The target is an IrrE N-terminal-like domain-containing protein from Bifidobacterium.

Target sequence: MIDIESLAWTWARVVTLPMEVGIQGAFDRDTSTIFLADDLSDVQRSCVLAHEISHAKHRDHGCYGHGSPMERRADMDAARLLINPFEYAAAEVVCDNAIWLARELNVMPYIVHAYREWLYEHPEKANNLCRFDYF

Starting antibody Fv, with each chain numbered sequentially: VH: EVQLVQSGAEVKKPGESLKISCKGSGYTFTFYLIGWVRQMPGKGLEWMGIIDTDDSITRYSPSFQGQVTISADKSITTAYLQWSSLKASDTAMYYCARNDSTNSKNRYDLWGQGTLVTVSS VL: DIVMTQTPLSSPVTLGQPASISCRSSQSLYAPTKGNMLSWLQQRPGQPPRLLIYEASKRFSGVPDRFSGSGAGTDFTLKISRVEAEDVGVYYCMQAGDQLRTFGGGTKVEIK

In silico complex, binder last:
Amino acid sequence: MIDIESLAWTWARVVTLPMEVGIQGAFDRDTSTIFLADDLSDVQRSCVLAHEISHAKHRDHGCYGHGSPMERRADMDAARLLINPFEYAAAEVVCDNAIWLARELNVMPYIVHAYREWLYEHPEKANNLCRFDYF
Amino acid sequence: EVQLVQSGAEVKKPGESLKISCKGSGYTFTFYLIGWVRQMPGKGLEWMGIIDTDDSITRYSPSFQGQVTISADKSITTAYLQWSSLKASDTAMYYCARNDSTNSKNRYDLWGQGTLVTVSS
Amino acid sequence: DIVMTQTPLSSPVTLGQPASISCRSSQSLYAPTKGNMLSWLQQRPGQPPRLLIYEASKRFSGVPDRFSGSGAGTDFTLKISRVEAEDVGVYYCMQAGDQLRTFGGGTKVEIK
């Protein structure tokens, strides 16, 4: 299991606070700070934090919306951090419904969608070990 | 055997370039960050920066930003530290160390043997 | 930048007696949900550093139980309960309370 909180501190300071409605997280390049909303569930927090780590590592500036190349990359990076490819493959054999998979893998559904998108774009890497070994 | 093996000692003149290496073996190289640490003769340890070996993204200490280049080639499980123009003040022992990216809690749990770099006229 | 101050600079110790090394940071090293982001390293003469303690108090695998770490926030201590000949060397604290890393100045432990 990845320690997403500790990994985040490698790349940025993490601050939890009330945020505007509709904003779950943000990265401020000038201060190297990840901001997280204080009303996230544990699963939401992990997914948002994994997403913001991508911005911190790339030192992205001014990204708030959906659909940008940086946001798409951040979702895919988060999916690769949070999803073990062996667990995903085993779970998908049982049921390939994305919401079911999200519950089984303890991630938000958009992380499952981002992972599938990454697999589709990288078929040669469908058998890659995850970043963290479970055996 | 799990290890980091660094390239051999170097004797250089000011103005010359240098690239030293740190090869990881016996473990999955892309699962760990690699950091570089300088130890000047008779002095303590100084953190220079880190690299994520999977995507080559780096972070430098402000003191070393622009002074050195950290890179990696994951296909041969090797990280590098590089100078474009050496100075006498670069004379030091240089260590690479592995950071467990699953527990980035200052766990430099494996260290290379060091590369002595001597820069003199 | 987080400044790490280590004391003493030198700790001559009689074989079999305890040694205590102090490390103080200019800012809290406490990370919510993760604890105190402080490590202790040992560097024996002519050798690279090695990890002894992480998260202020957790002993790394293979480190003898005579080594223990304690402290929180800005004040941390490494103790060696009974110093042995192989414990001679320089000990460094290292912080990870932010995205950078800084070492203390080192404490030389030697047998008197």

All structures and binding effects described here were computed and would need testing by experiment.

## Design 1: heavy Arg59→Glu

Heavy Arg59→Glu was predicted to be strongly deleterious relative to the starting design, the first parent. The arginine had lain against target Trp11 and hydrogen-bonded to the backbone of target Trp11 and Ala56, despite the like charge of the target's own Arg59 nearby. The variant could not be placed reliably, but glutamate cannot donate such bonds, which may have outweighed any benefit of reversing the charge.

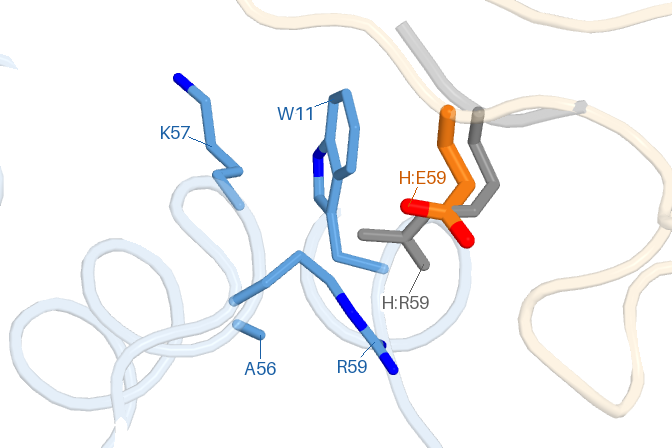
Heavy Arg59→Glu, with the old side chain in gray, the new one in orange, and target Trp11, Ala56, Lys57 and Arg59 in blue. Here and below, any dashes link polar atoms that lie close in one sampled model; the text goes by what most predictions agree on, which may be fewer bonds.

## Design 2: heavy Ser101→Val

With heavy Ser101→Val, predicted affinity increased, and this design became the parent. Serine had only grazed target Leu7, whereas valine rested against target Ser6 and Leu7 and formed a main-chain hydrogen bond with target Asp3. A small nonpolar group probably suited this helical surface better. Among other adjustments, heavy Thr102 reached target Met1, and light Lys34 traded its salt bridge with target Asp3 for a hydrogen bond to target Ser6.

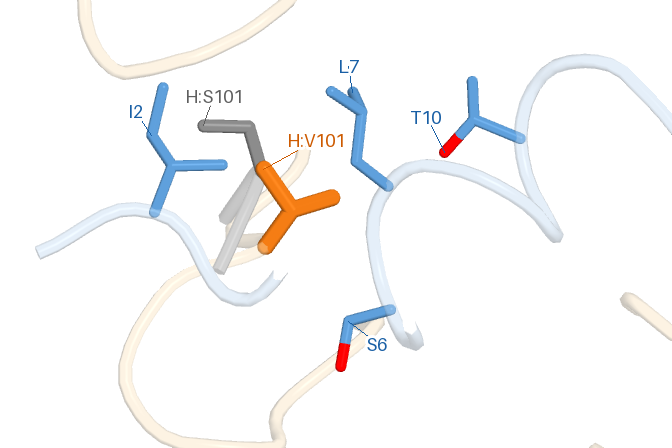
Heavy Ser101→Val beside target Ile2, Ser6, Leu7 and Thr10, with the old binder superimposed on the new pose.

## Design 3: heavy Asp55→Gln

Heavy Asp55→Gln came out behind the parent in the prediction. A salt bridge to target Lys57 gave way to hydrogen bonds with target Lys57 and Asp77, and heavy Asp52 lost its packing against the lysine. Neutral hydrogen bonds apparently did not make up for the ion pair.

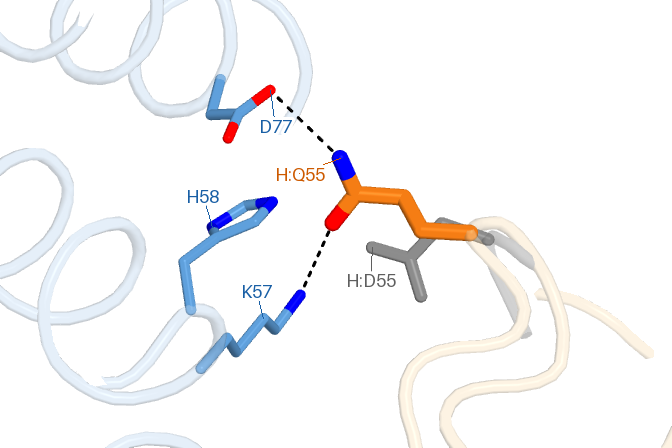
Heavy Asp55→Gln with target Lys57, His58 and Asp77.

## Design 4: light Gly97→Phe

Light Gly97→Phe was predicted to stabilize the complex greatly and was carried forward. Glycine had scarcely reached target Trp9 and Arg13, while the phenyl ring lay against both. Nearby, light Asp98 gained a salt bridge to target Arg13, and light Arg101 a hydrogen bond to the backbone of target Trp9. Covering the tryptophan and settling the surrounding loop may both have contributed.

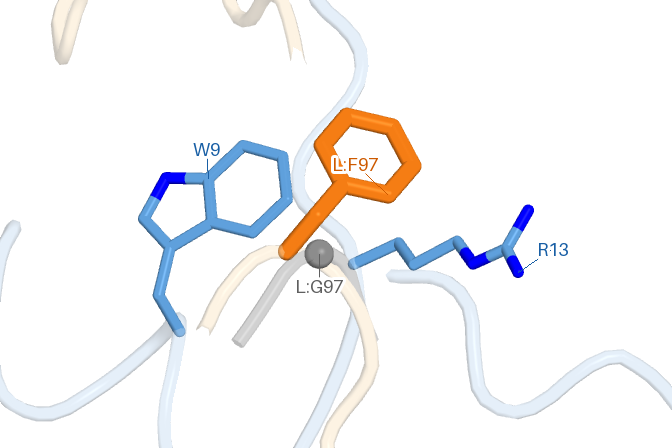
Light Gly97→Phe with target Trp9 and Arg13.

## Design 5: light Met37→Ile

Predicted affinity decreased sharply with light Met37→Ile. Both side chains contacted target Trp9, but two hydrogen bonds disappeared elsewhere: heavy Asn106 to the backbone of target Ser6, and light Thr33 to target Glu5. Isoleucine branches close to the main chain and may have crowded a site that accommodated flexible methionine.

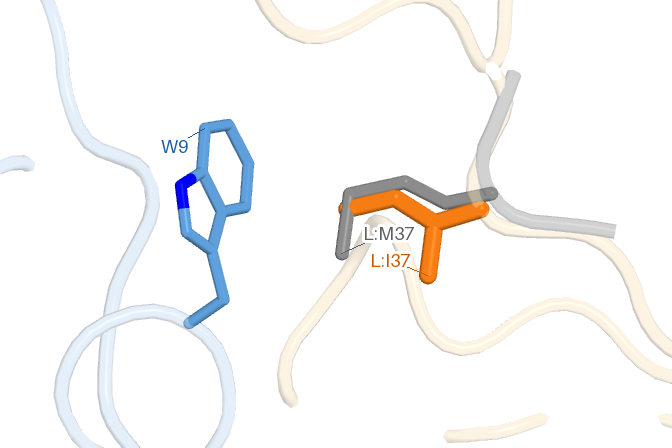
Light Met37→Ile beside target Trp9.

## Design 6: heavy Asp55→Glu

Heavy Asp55→Glu was predicted to destabilize the complex markedly. Glutamate kept the salt bridge with target Lys57 and added one with target Arg80, but its longer reach brought it close to target Asp77. Repulsion between the two carboxylates plausibly cost more than the extra pairing returned.

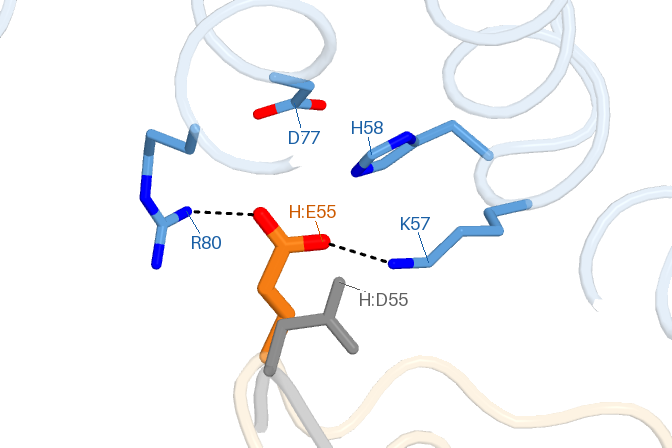
Heavy Asp55→Glu among target Lys57, His58, Asp77 and Arg80.

## Design 7: heavy Asp55→Asn

The prediction put heavy Asp55→Asn far behind the parent. Asparagine matches aspartate in size but lacks the charge that had paired with target Lys57, and the modelled complex was too uncertain to reveal new contacts. Together, the three substitutions suggested that this position needed both a negative charge and a short side chain.

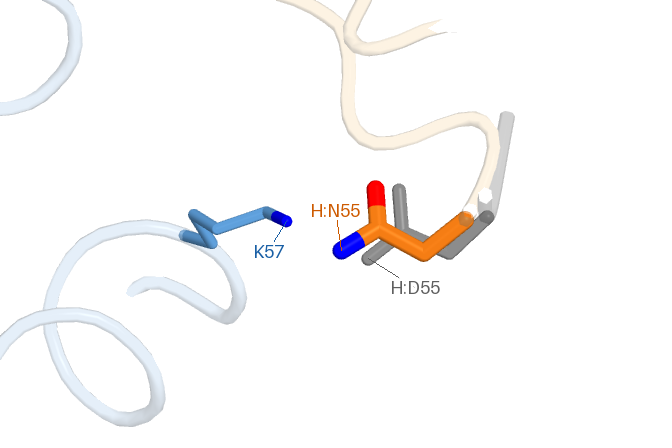
Heavy Asp55→Asn near target Lys57, with the variant superimposed on the parent's pose.

## Design 8: light Gln99→Pro

Light Gln99→Pro came out ahead in the prediction and became the new parent. Proline gave up glutamine's hydrogen bond to target Ser32, stayed against target Trp11 and added contact with target Ala12. Heavy Asn99 and Asn106 gained hydrogen bonds to target Thr10, although heavy Asp54 lost its salt bridge with target Arg80. The compact ring may have fitted this nonpolar patch while stiffening the loop.

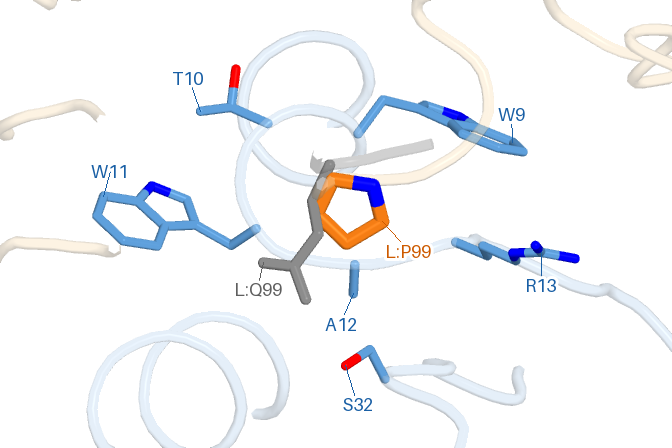
Light Gln99→Pro with target Trp9, Thr10, Trp11, Ala12, Arg13 and Ser32.

## Design 9: heavy Thr30→Tyr

Heavy Thr30→Tyr was predicted to be neutral and was not kept. Either residue merely brushed target Ile2, so the larger side chain seemed to find little to engage at the edge of the interface.

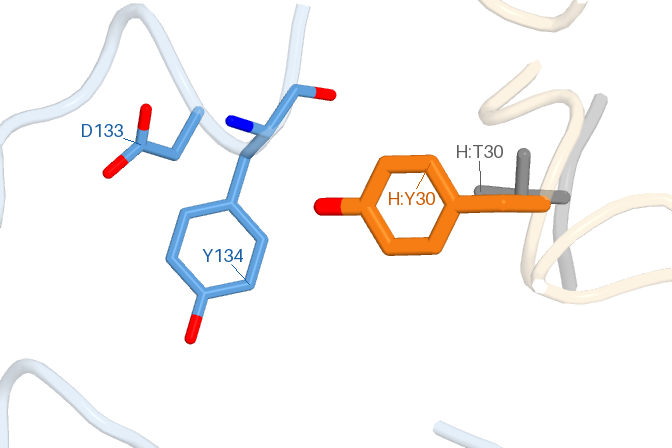
Heavy Thr30→Tyr with target Asp133 and Tyr134.

## Design 10: heavy Ile50→Tyr

Heavy Ile50→Tyr brought a large decrease in predicted affinity. Isoleucine had made only marginal contact with target Thr10 and Trp11; tyrosine pressed against both and hydrogen-bonded to the threonine's backbone. However, heavy Asn106 lost its bond to that threonine, light Lys34 its salt bridge to target Asp3, and light Asp98 its packing against target Arg13. The bulky ring probably made its own contacts at the expense of the wider fit.

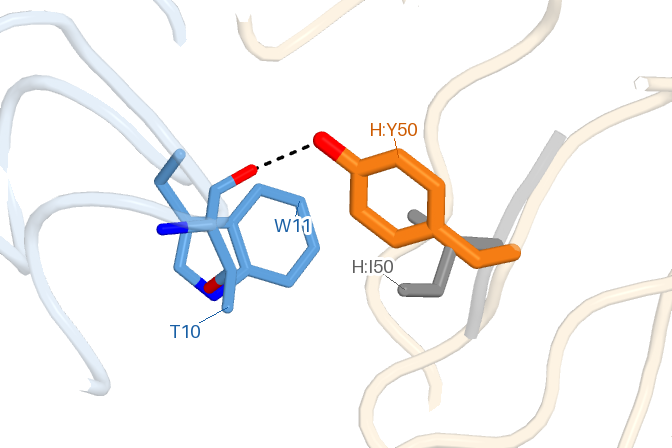
Heavy Ile50→Tyr beside target Thr10 and Trp11.

## Design 11: light Phe97→Val

After light Phe97→Val, predicted affinity was essentially unchanged, and the parent kept phenylalanine. Valine still contacted target Trp9 but no longer lay against target Arg13. This suggested that the earlier advantage over glycine owed more to nonpolar contact with the tryptophan than to aromaticity.

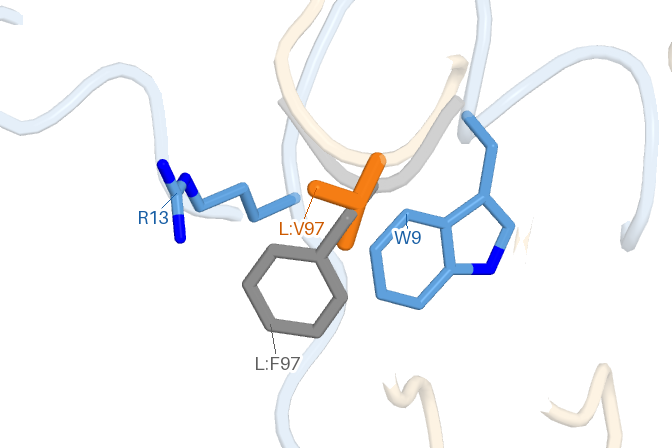
Light Phe97→Val with target Trp9 and Arg13.

## Design 12: heavy Phe31→Trp

Heavy Phe31→Trp came out level with the parent in the prediction and was not adopted. Both aromatic side chains rested on target Met1, and the larger ring found no additional partner.

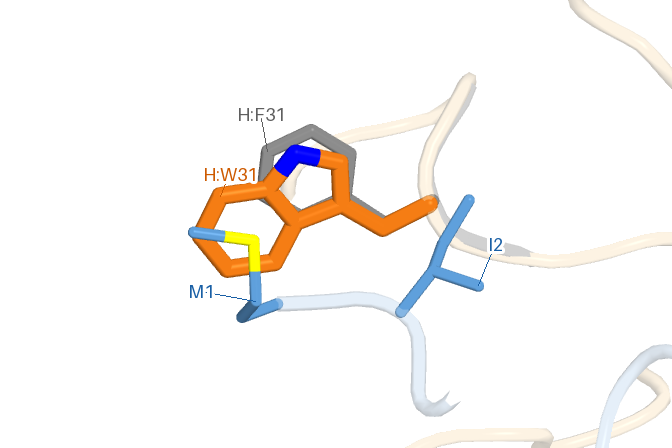
Heavy Phe31→Trp beside target Met1 and Ile2.

## Design 13: light Asp98→Tyr

Light Asp98→Tyr was predicted to be deleterious. Aspartate had lain against target Arg13 and formed a salt bridge with it, whereas tyrosine only skimmed target Thr31. Light Gln27 and Phe97 also lost their contacts with the arginine, suggesting that the carboxylate had held it in place for them.

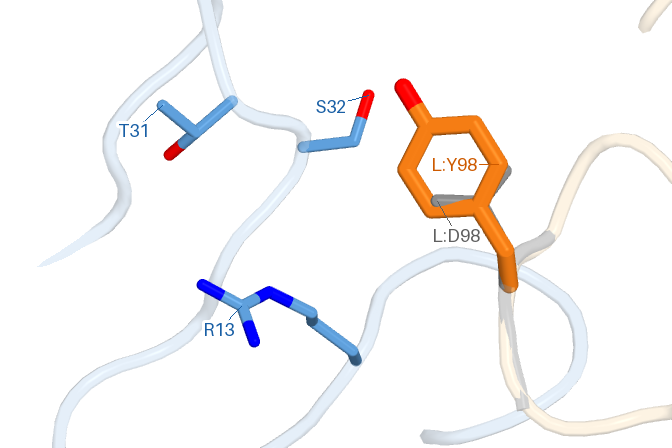
Light Asp98→Tyr with target Arg13, Thr31 and Ser32.

## Design 14: light Met37→Leu

The predicted effect of light Met37→Leu was neutral, so methionine stayed. Leucine maintained contact with target Trp9. Like isoleucine in an earlier parent, it cost the bond from light Thr33 to target Glu5, but it spared the one from heavy Asn106 to target Ser6. The contrast between these isomers pointed to the position of the branch rather than to size.

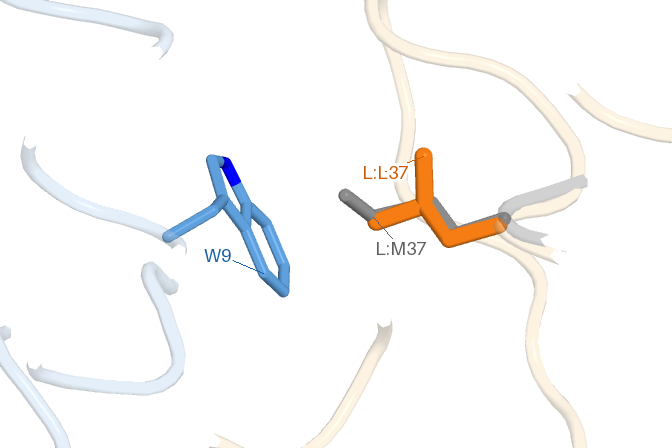
Light Met37→Leu beside target Trp9.

## The final design and the target's preferences

The best design of the series combined heavy Ser101→Val + light Gly97→Phe + light Gln99→Pro, and came out far ahead of the starting design in the prediction.

Final sequence: VH: EVQLVQSGAEVKKPGESLKISCKGSGYTFTFYLIGWVRQMPGKGLEWMGIIDTDDSITRYSPSFQGQVTISADKSITTAYLQWSSLKASDTAMYYCARNDVTNSKNRYDLWGQGTLVTVSS VL: DIVMTQTPLSSPVTLGQPASISCRSSQSLYAPTKGNMLSWLQQRPGQPPRLLIYEASKRFSGVPDRFSGSGAGTDFTLKISRVEAEDVGVYYCMQAFDPLRTFGGGTKVEIK

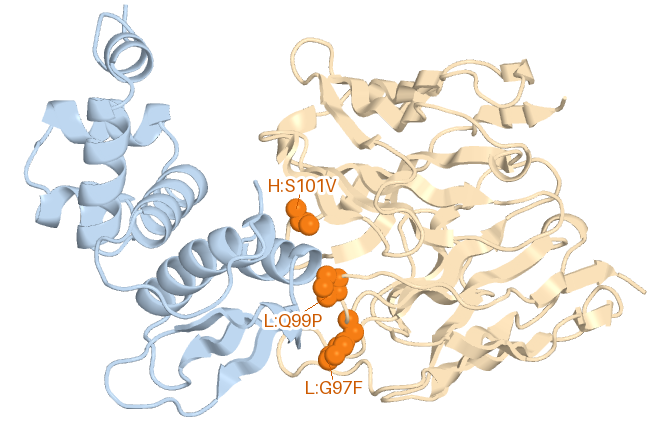
The final complex, with the target in pale blue, the binder in pale orange, and side chains that differ from the start as orange spheres.

The predictions favored nonpolar side chains fitted around the target's N-terminal helix: valine at heavy 101 against target Ser6 and Leu7, and proline at light 99 against target Trp11 and Ala12. Target Trp9 was best served by phenylalanine or valine at light 97 and methionine or leucine at light 37. The favored polar anchors were heavy Arg59 bonded to the target backbone, heavy Asp55 paired with target Lys57, and light Asp98 paired with target Arg13.

Larger aromatic residues at heavy 30 and 31 offered no predicted gain. The predictions disfavored removing or reversing the anchoring charges, lengthening the acid at heavy 55, placing β-branched isoleucine at light 37, and fitting a bulky ring at heavy 50.